Client: The target is a DNA-binding PadR family transcriptional regulator from Acidobacteriota, possibly one domain of it: MSDEVKLSHTAAMILQAVNIGYLYGFSVMELTGLPSGTVYPALRRLERDGLIRSQWEKQSLADEELRPPRKYYKLTRTGERAIVVVLKRYPLLAKLTPASEESLSKELPA

The starting nanobody, numbered sequentially along its chain, is: QVQLVESGGGLVQPGGSLRLSCVDSRSLSWLYVSNWYRQAPGKERELVAALSTLDDATYADSVKGRFTISRDNAKNTVYLQMRDLKPEDTAVYYCNLSGRGRPGSGPWGQGTQVTVSS

A model of the two together, with the target as the first chain:
Amino acid sequence: MSDEVKLSHTAAMILQAVNIGYLYGFSVMELTGLPSGTVYPALRRLERDGLIRSQWEKQSLADEELRPPRKYYKLTRTGERAIVVVLKRYPLLAKLTPASEESLSKELPA
Amino acid sequence: QVQLVESGGGLVQPGGSLRLSCVDSRSLSWLYVSNWYRQAPGKERELVAALSTLDDATYADSVKGRFTISRDNAKNTVYLQMRDLKPEDTAVYYCNLSGRGRPGSGPWGQGTQVTVSS
Repeated sequence: MSDEVKLSHTAAMILQAVNIGYLYGFSVMELTGLPSGTVYPALRRLERDGLIRSQWEKQSLADEELRPPRKYYKLTRTGERAIVVVLKRYPLLAKLTPASEESLSKELPA
Repeated sequence: QVQLVESGGGLVQPGGSLRLSCVDSRSLSWLYVSNWYRQAPGKERELVAALSTLDDATYADSVKGRFTISRDNAKNTVYLQMRDLKPEDTAVYYCNLSGRGRPGSGPWGQGTQVTVSS
């Protein structure tokens, strides 16, 4: 009962998605299967509560890829502590597949 | 895709200083662990410094107190400030971004040569 984070299962799932590398809204939707009307309000609440923070990508970079700018999210230190509690309460969330880093592509030096 | 470009290497005398820069073309380094590795001729690549997603810095014992890793998000750049350089620091230095808990997993730069000789 002492130190607990009281997140809904939906909010916990979205926080875990960010924890394992799904760093923008569409990727969180793809992982969780949740609609935008659920995901984006949950992301806003998580940020308001200090568990994640966000930054828009630069407009010039989004323009180079002919798409709208993405808003990226990462855990705060409070968010990292909350993940420990979330996974204790919802242990099956630990089984979600971490984001693939293939799109980041490693290029080994010659 | 994220592309990383290192610069700032060169030839320097023992005791000298250099600052390496790693520019991230997608401005995404703040979301990932930012790493500097080095590889001397005939040796395995080794981690030199890392900056966590929360900006906690860690260092190899051989460089503690002499090297400082930092990030300037306005310039999309991760730095390695090297001071009191020694011949043993001679290597190609590589910047790397990785996921939390997955060292070496993300993209690498092409490397920049640092040579410390009298």

Consultant: All the structures and binding outcomes here are computed predictions, not measurements.

Client: Suppose someone swaps in Y32F, in the binder's CDR1. Is that an upgrade?

Consultant: No, the prediction is more of a wash. Both rings rest against target L23 and L104, so the hydroxyl seems dispensable.

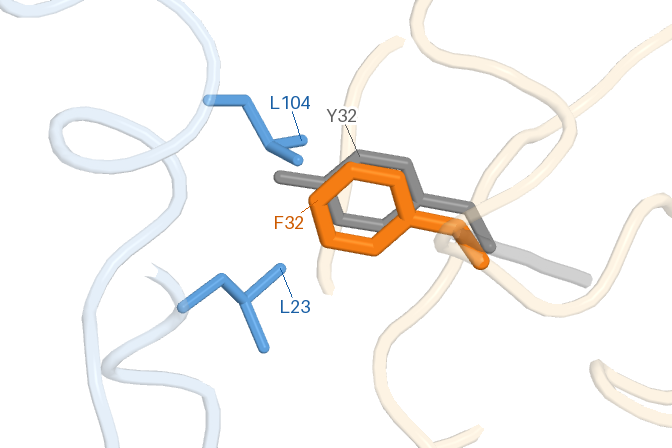
Y32F beside target L23 and L104, with the old side chain gray, the new one orange and target residues blue. Only one of the repeated predictions is pictured each time, with dashes for its possible hydrogen bonds; the text counts only contacts that most of the models share.

Client: Is it correct that G99V, in CDR3, outperforms the baseline?

Consultant: Incorrect; predicted performance is on par. Glycine only grazes target E101, while valine meets target I20 and G21. The binder shifts and its R100 loses a hydrogen bond to the target's N19 backbone, perhaps offsetting that gain.

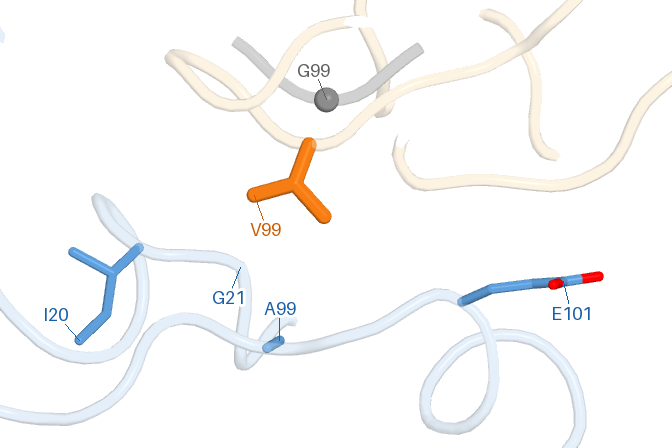
G99V with target I20, G21 and E101.

Client: Is R26N, in CDR1, an improvement?

Consultant: No, it's predicted to be on par. Asparagine trades a salt bridge with target E65 for contact with target L61, so that charge pair appears replaceable.

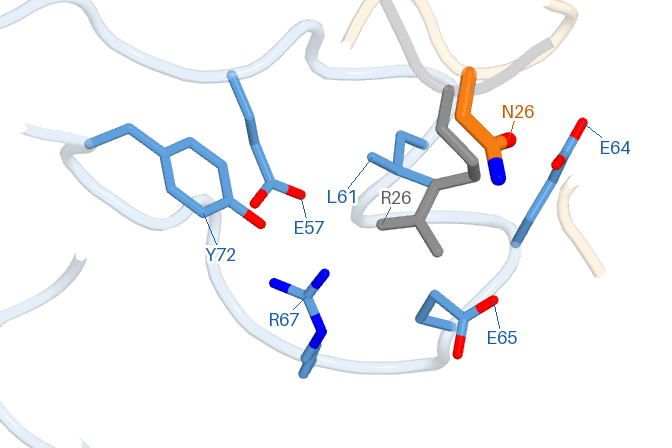
R26N with target L61 and E65.

Client: Would D56E, in CDR2, be an upgrade?

Consultant: No, the model calls it a wash. Either acid forms a salt bridge with target R77, and the extra length seems immaterial.

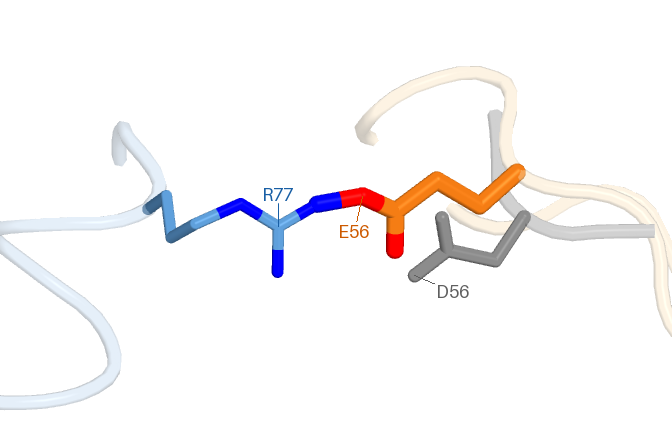
D56E with target R77.

Client: Does L31P, in CDR1, outperform the baseline?

Consultant: No, it underperforms badly in the prediction. Leucine nestles against target L23 and Y72; with proline, the binder cannot be placed reliably. Proline probably gives up that hydrophobic fit and may distort the loop.

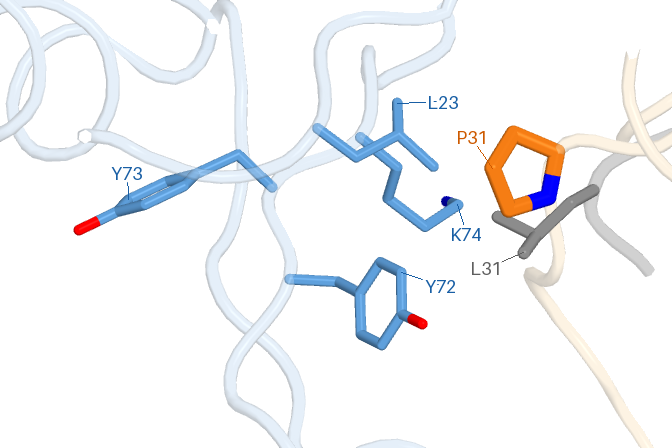
L31P with target L23 and Y72.

Client: Is R26K an improvement?

Consultant: Yes, a predicted improvement, and it becomes the baseline. Lysine keeps the salt bridge to target E65, the binder shifts, and its R100 loses the bond to the target's N19 backbone. These contacts don't explain the gain.

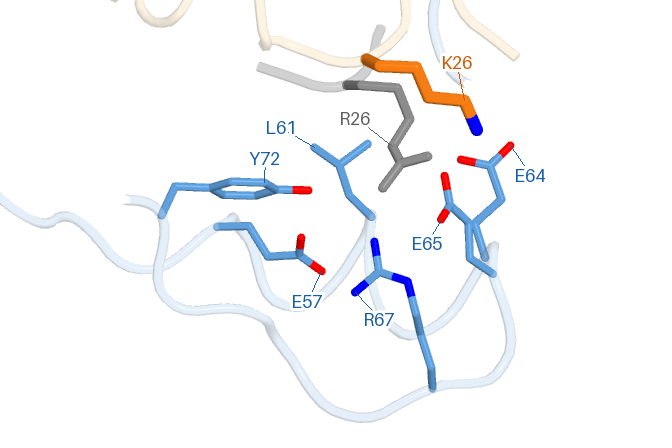
R26K with target L61, E64 and E65.

Client: Suppose we add Y32L. An upgrade?

Consultant: No, a predicted wash, so Y32 stays. Leucine covers target L23 and L104 as tyrosine does. Elsewhere, changes may cancel: binder L31 gains contact with target K74, for example, while binder W30 loses target Y72.

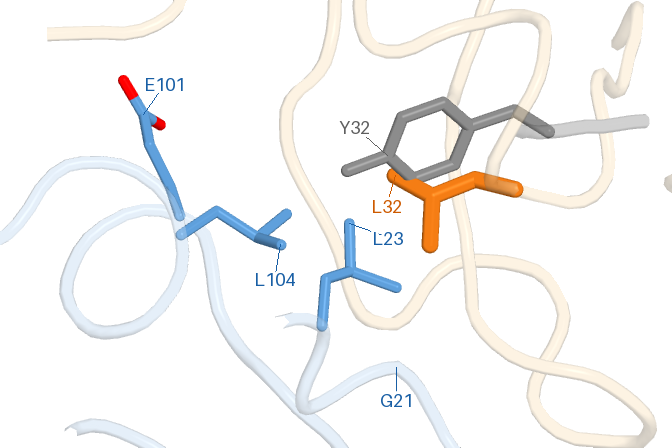
Y32L with target L23 and L104.

Client: Is it correct that L31Q outperforms the baseline?

Consultant: Incorrect; it is predicted to underperform by a wide margin. Leucine's fit against target L23 and Y72 gives way to an uncertain binding arrangement. Glutamine is flexible but polar, so together with proline it suggests that leucine's hydrophobic bulk matters.

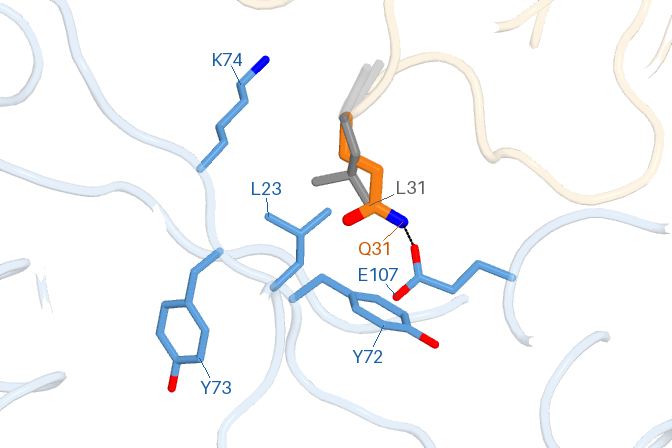
L31Q with target L23, Y72 and K74.

Client: Is Y32N an improvement?

Consultant: No, it's a large predicted step backward, with no dependable placement of the binder. Target L23 and L104 accommodate tyrosine, phenylalanine or leucine, and a small polar amide probably covers them poorly.

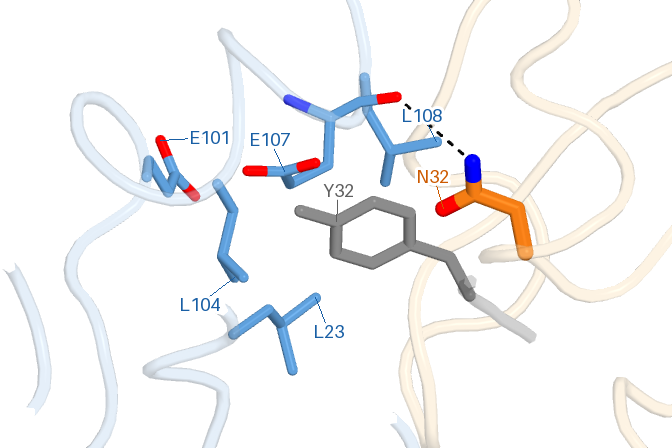
Y32N with target L23 and L104.

Client: Would L54E, in CDR2, be an upgrade?

Consultant: No, a predicted downgrade. Leucine lies across target T76, R77 and E80. Glutamate keeps R77, adding a backbone hydrogen bond there and a salt bridge to target R53, but loses the other two. Lost packing and a negative charge near E80 may outweigh the new bonds.

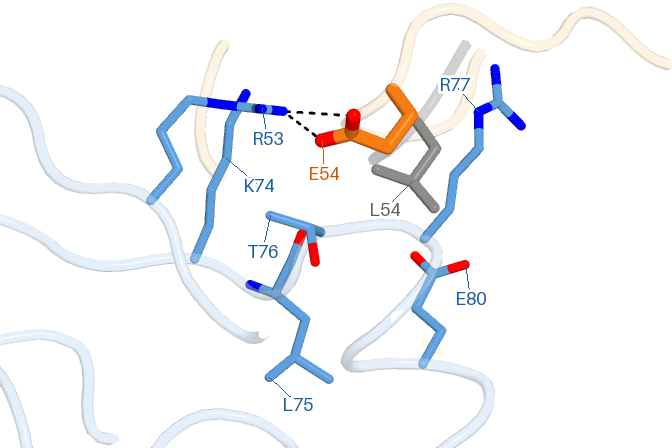
L54E with target R53, T76, R77 and E80.

Client: Does R102Y, in CDR3, outperform the baseline?

Consultant: No, the model has it underperforming. Arginine touches target P98, hydrogen-bonds to the target's A99 backbone and pairs with target E101. Tyrosine keeps only P98. The binder shifts and gains contacts elsewhere, apparently too little to replace those polar links.

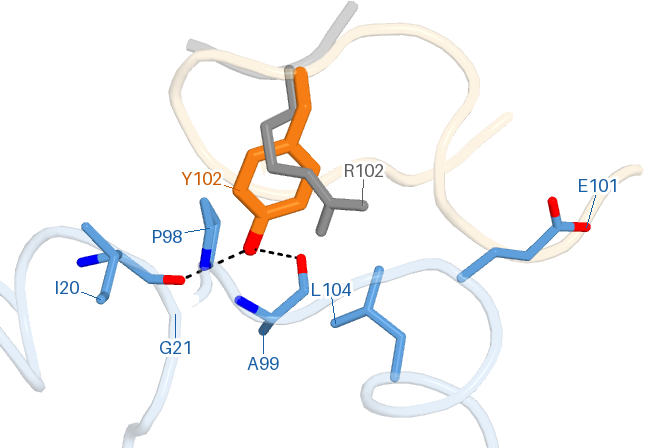
R102Y with target P98, A99 and E101.

Client: Is L54V an improvement?

Consultant: No, it's computed to be on par. Valine preserves the contacts with target T76, R77 and E80 and adds a backbone hydrogen bond to R77, while binder T53 bonds to E80. A smaller hydrophobic residue seems sufficient.

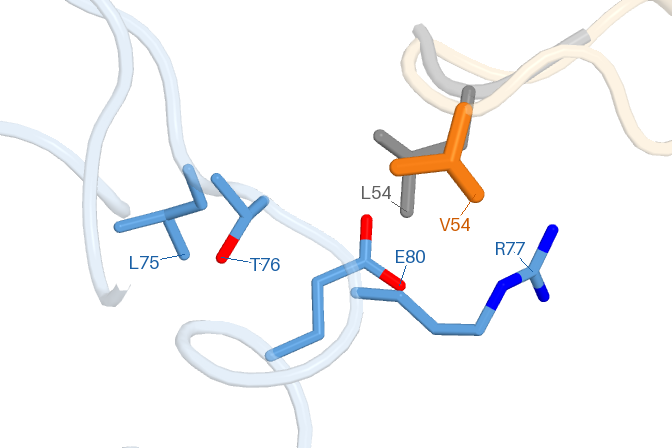
L54V with target T76, R77 and E80.

Client: Suppose someone swaps in G99F. An upgrade?

Consultant: Yes, a predicted upgrade, and it joins K26 in the baseline. Glycine offers just a backbone hydrogen bond to target E101, whereas the ring spreads over target G21, A99, S100 and L104, plausibly filling an empty space. Binder R102 also gains a bond to the target's I20 backbone.

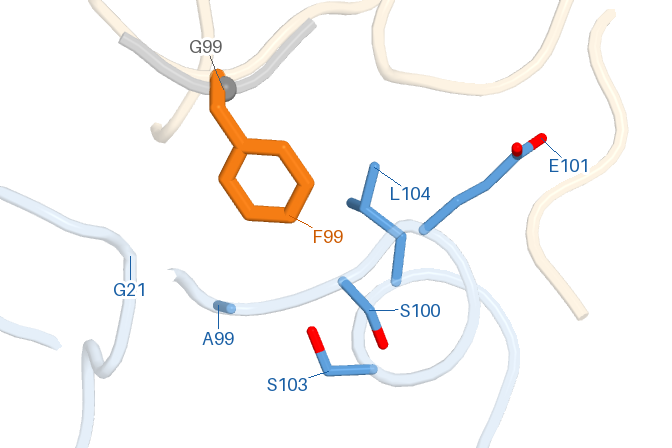
G99F with target G21, A99, S100 and L104.

Client: Is it correct that F99T outperforms that baseline?

Consultant: Incorrect; it underperforms in the prediction. Threonine merely brushes target I20, G21 and A99, and binder R102 loses its bond to I20. It is probably too small to replace the ring.

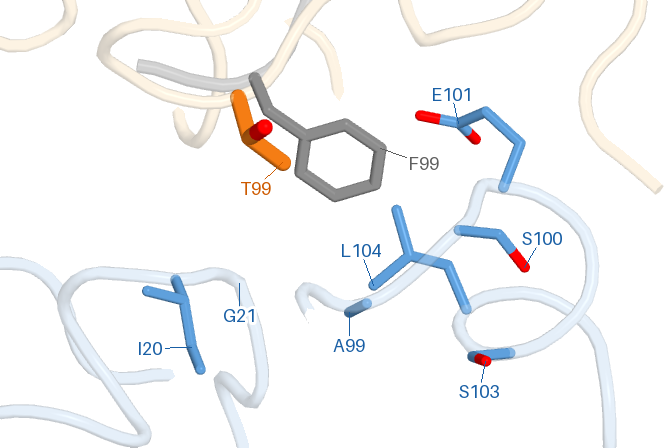
F99T with target I20, G21 and A99.

Client: Is Y32L an improvement with F99 present?

Consultant: Yes, a predicted improvement, and it is carried forward. Leucine keeps target L104 and lets go of L23, while binder F99 gains target E101 and binder W30 regains target K74. The same substitution is neutral alongside G99, so the smaller side chain may help the ring settle.

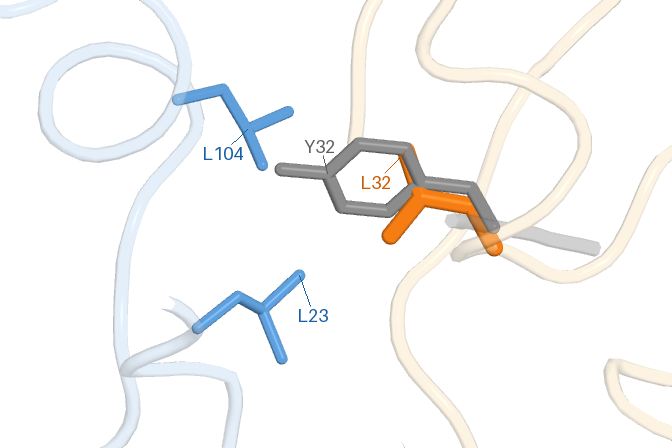
Y32L with target L23 and L104.

Client: Would F99V now be an upgrade?

Consultant: No, a large predicted downgrade. Valine touches target I20, G21 and L104 but forfeits A99, S100 and E101. Hydrogen bonds from binder R102 to target I20 and binder A74 to target K58 also vanish. As valine only matches glycine in the starting design, hydrophobicity without reach seems insufficient.

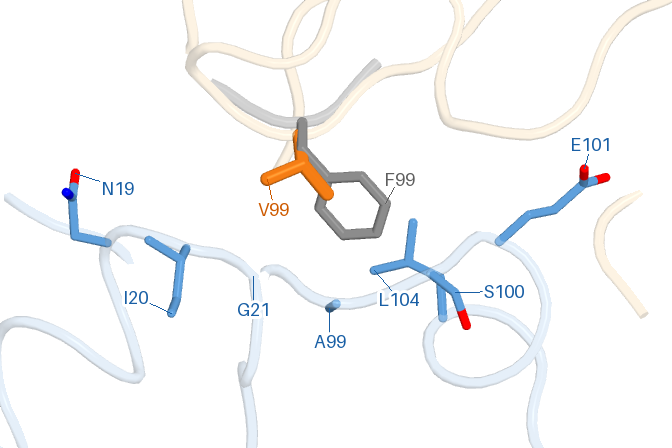
F99V with target I20, G21, A99, S100, E101 and L104.

Client: Does R102H outperform the baseline?

Consultant: No, it is expected to underperform. Histidine keeps contact with target P98 but loses arginine's hydrogen bonds to the target backbone at I20 and A99. As with tyrosine, a ring seems a poor stand-in for a long, charged hydrogen-bond donor.

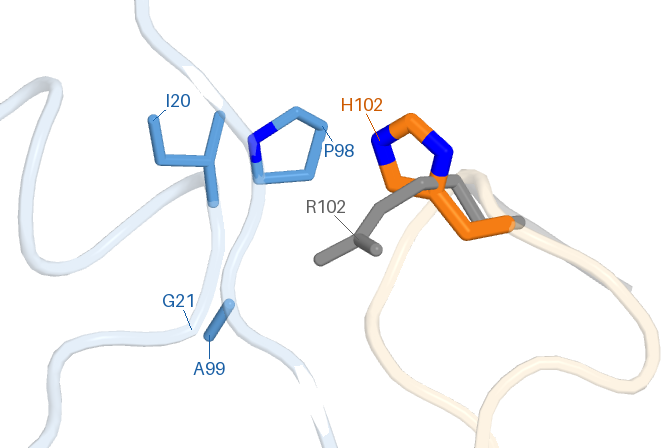
R102H with target I20, P98 and A99.

Client: Which design is best overall?

Consultant: The one combining R26K, Y32L and G99F. It is predicted to bind far better than the start, with a confidently modelled interface: QVQLVESGGGLVQPGGSLRLSCVDSKSLSWLLVSNWYRQAPGKERELVAALSTLDDATYADSVKGRFTISRDNAKNTVYLQMRDLKPEDTAVYYCNLSFRGRPGSGPWGQGTQVTVSS

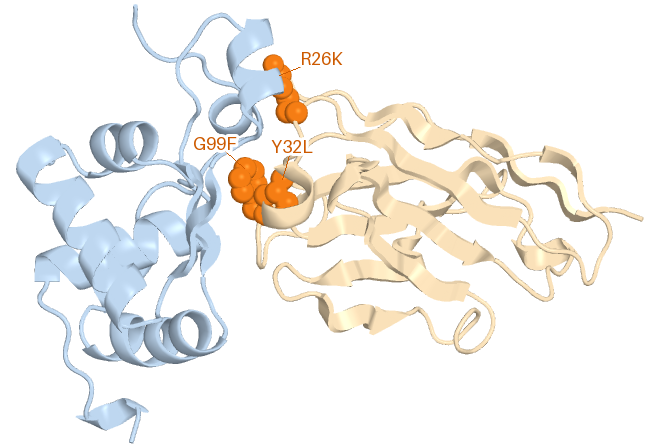
The final complex, target pale blue and binder pale orange, with side chains that differ from the start as orange spheres.

Client: What does this target want from a binder?

Consultant: The predictions favor hydrophobic cover for target L23, Y72 and L104, with polar links around it. On the binder, that means leucine at 31, a large ring at 99 and a hydrophobic residue at 32, preferably leucine once F99 is present. They also favor arginine at 102 to reach the target backbone, lysine at 26 facing target E65, and leucine or valine at 54. Either acid at 56 pairs with target R77.

Binder W30 against target Q55, Y72 and K74, and binder R100 against target N19 and E80, also contribute to the modelled interface, though no substitution tests them. The predictions disfavor proline or glutamine at binder position 31, asparagine at 32, glutamate at 54, small side chains in place of F99, and tyrosine or histidine at 102.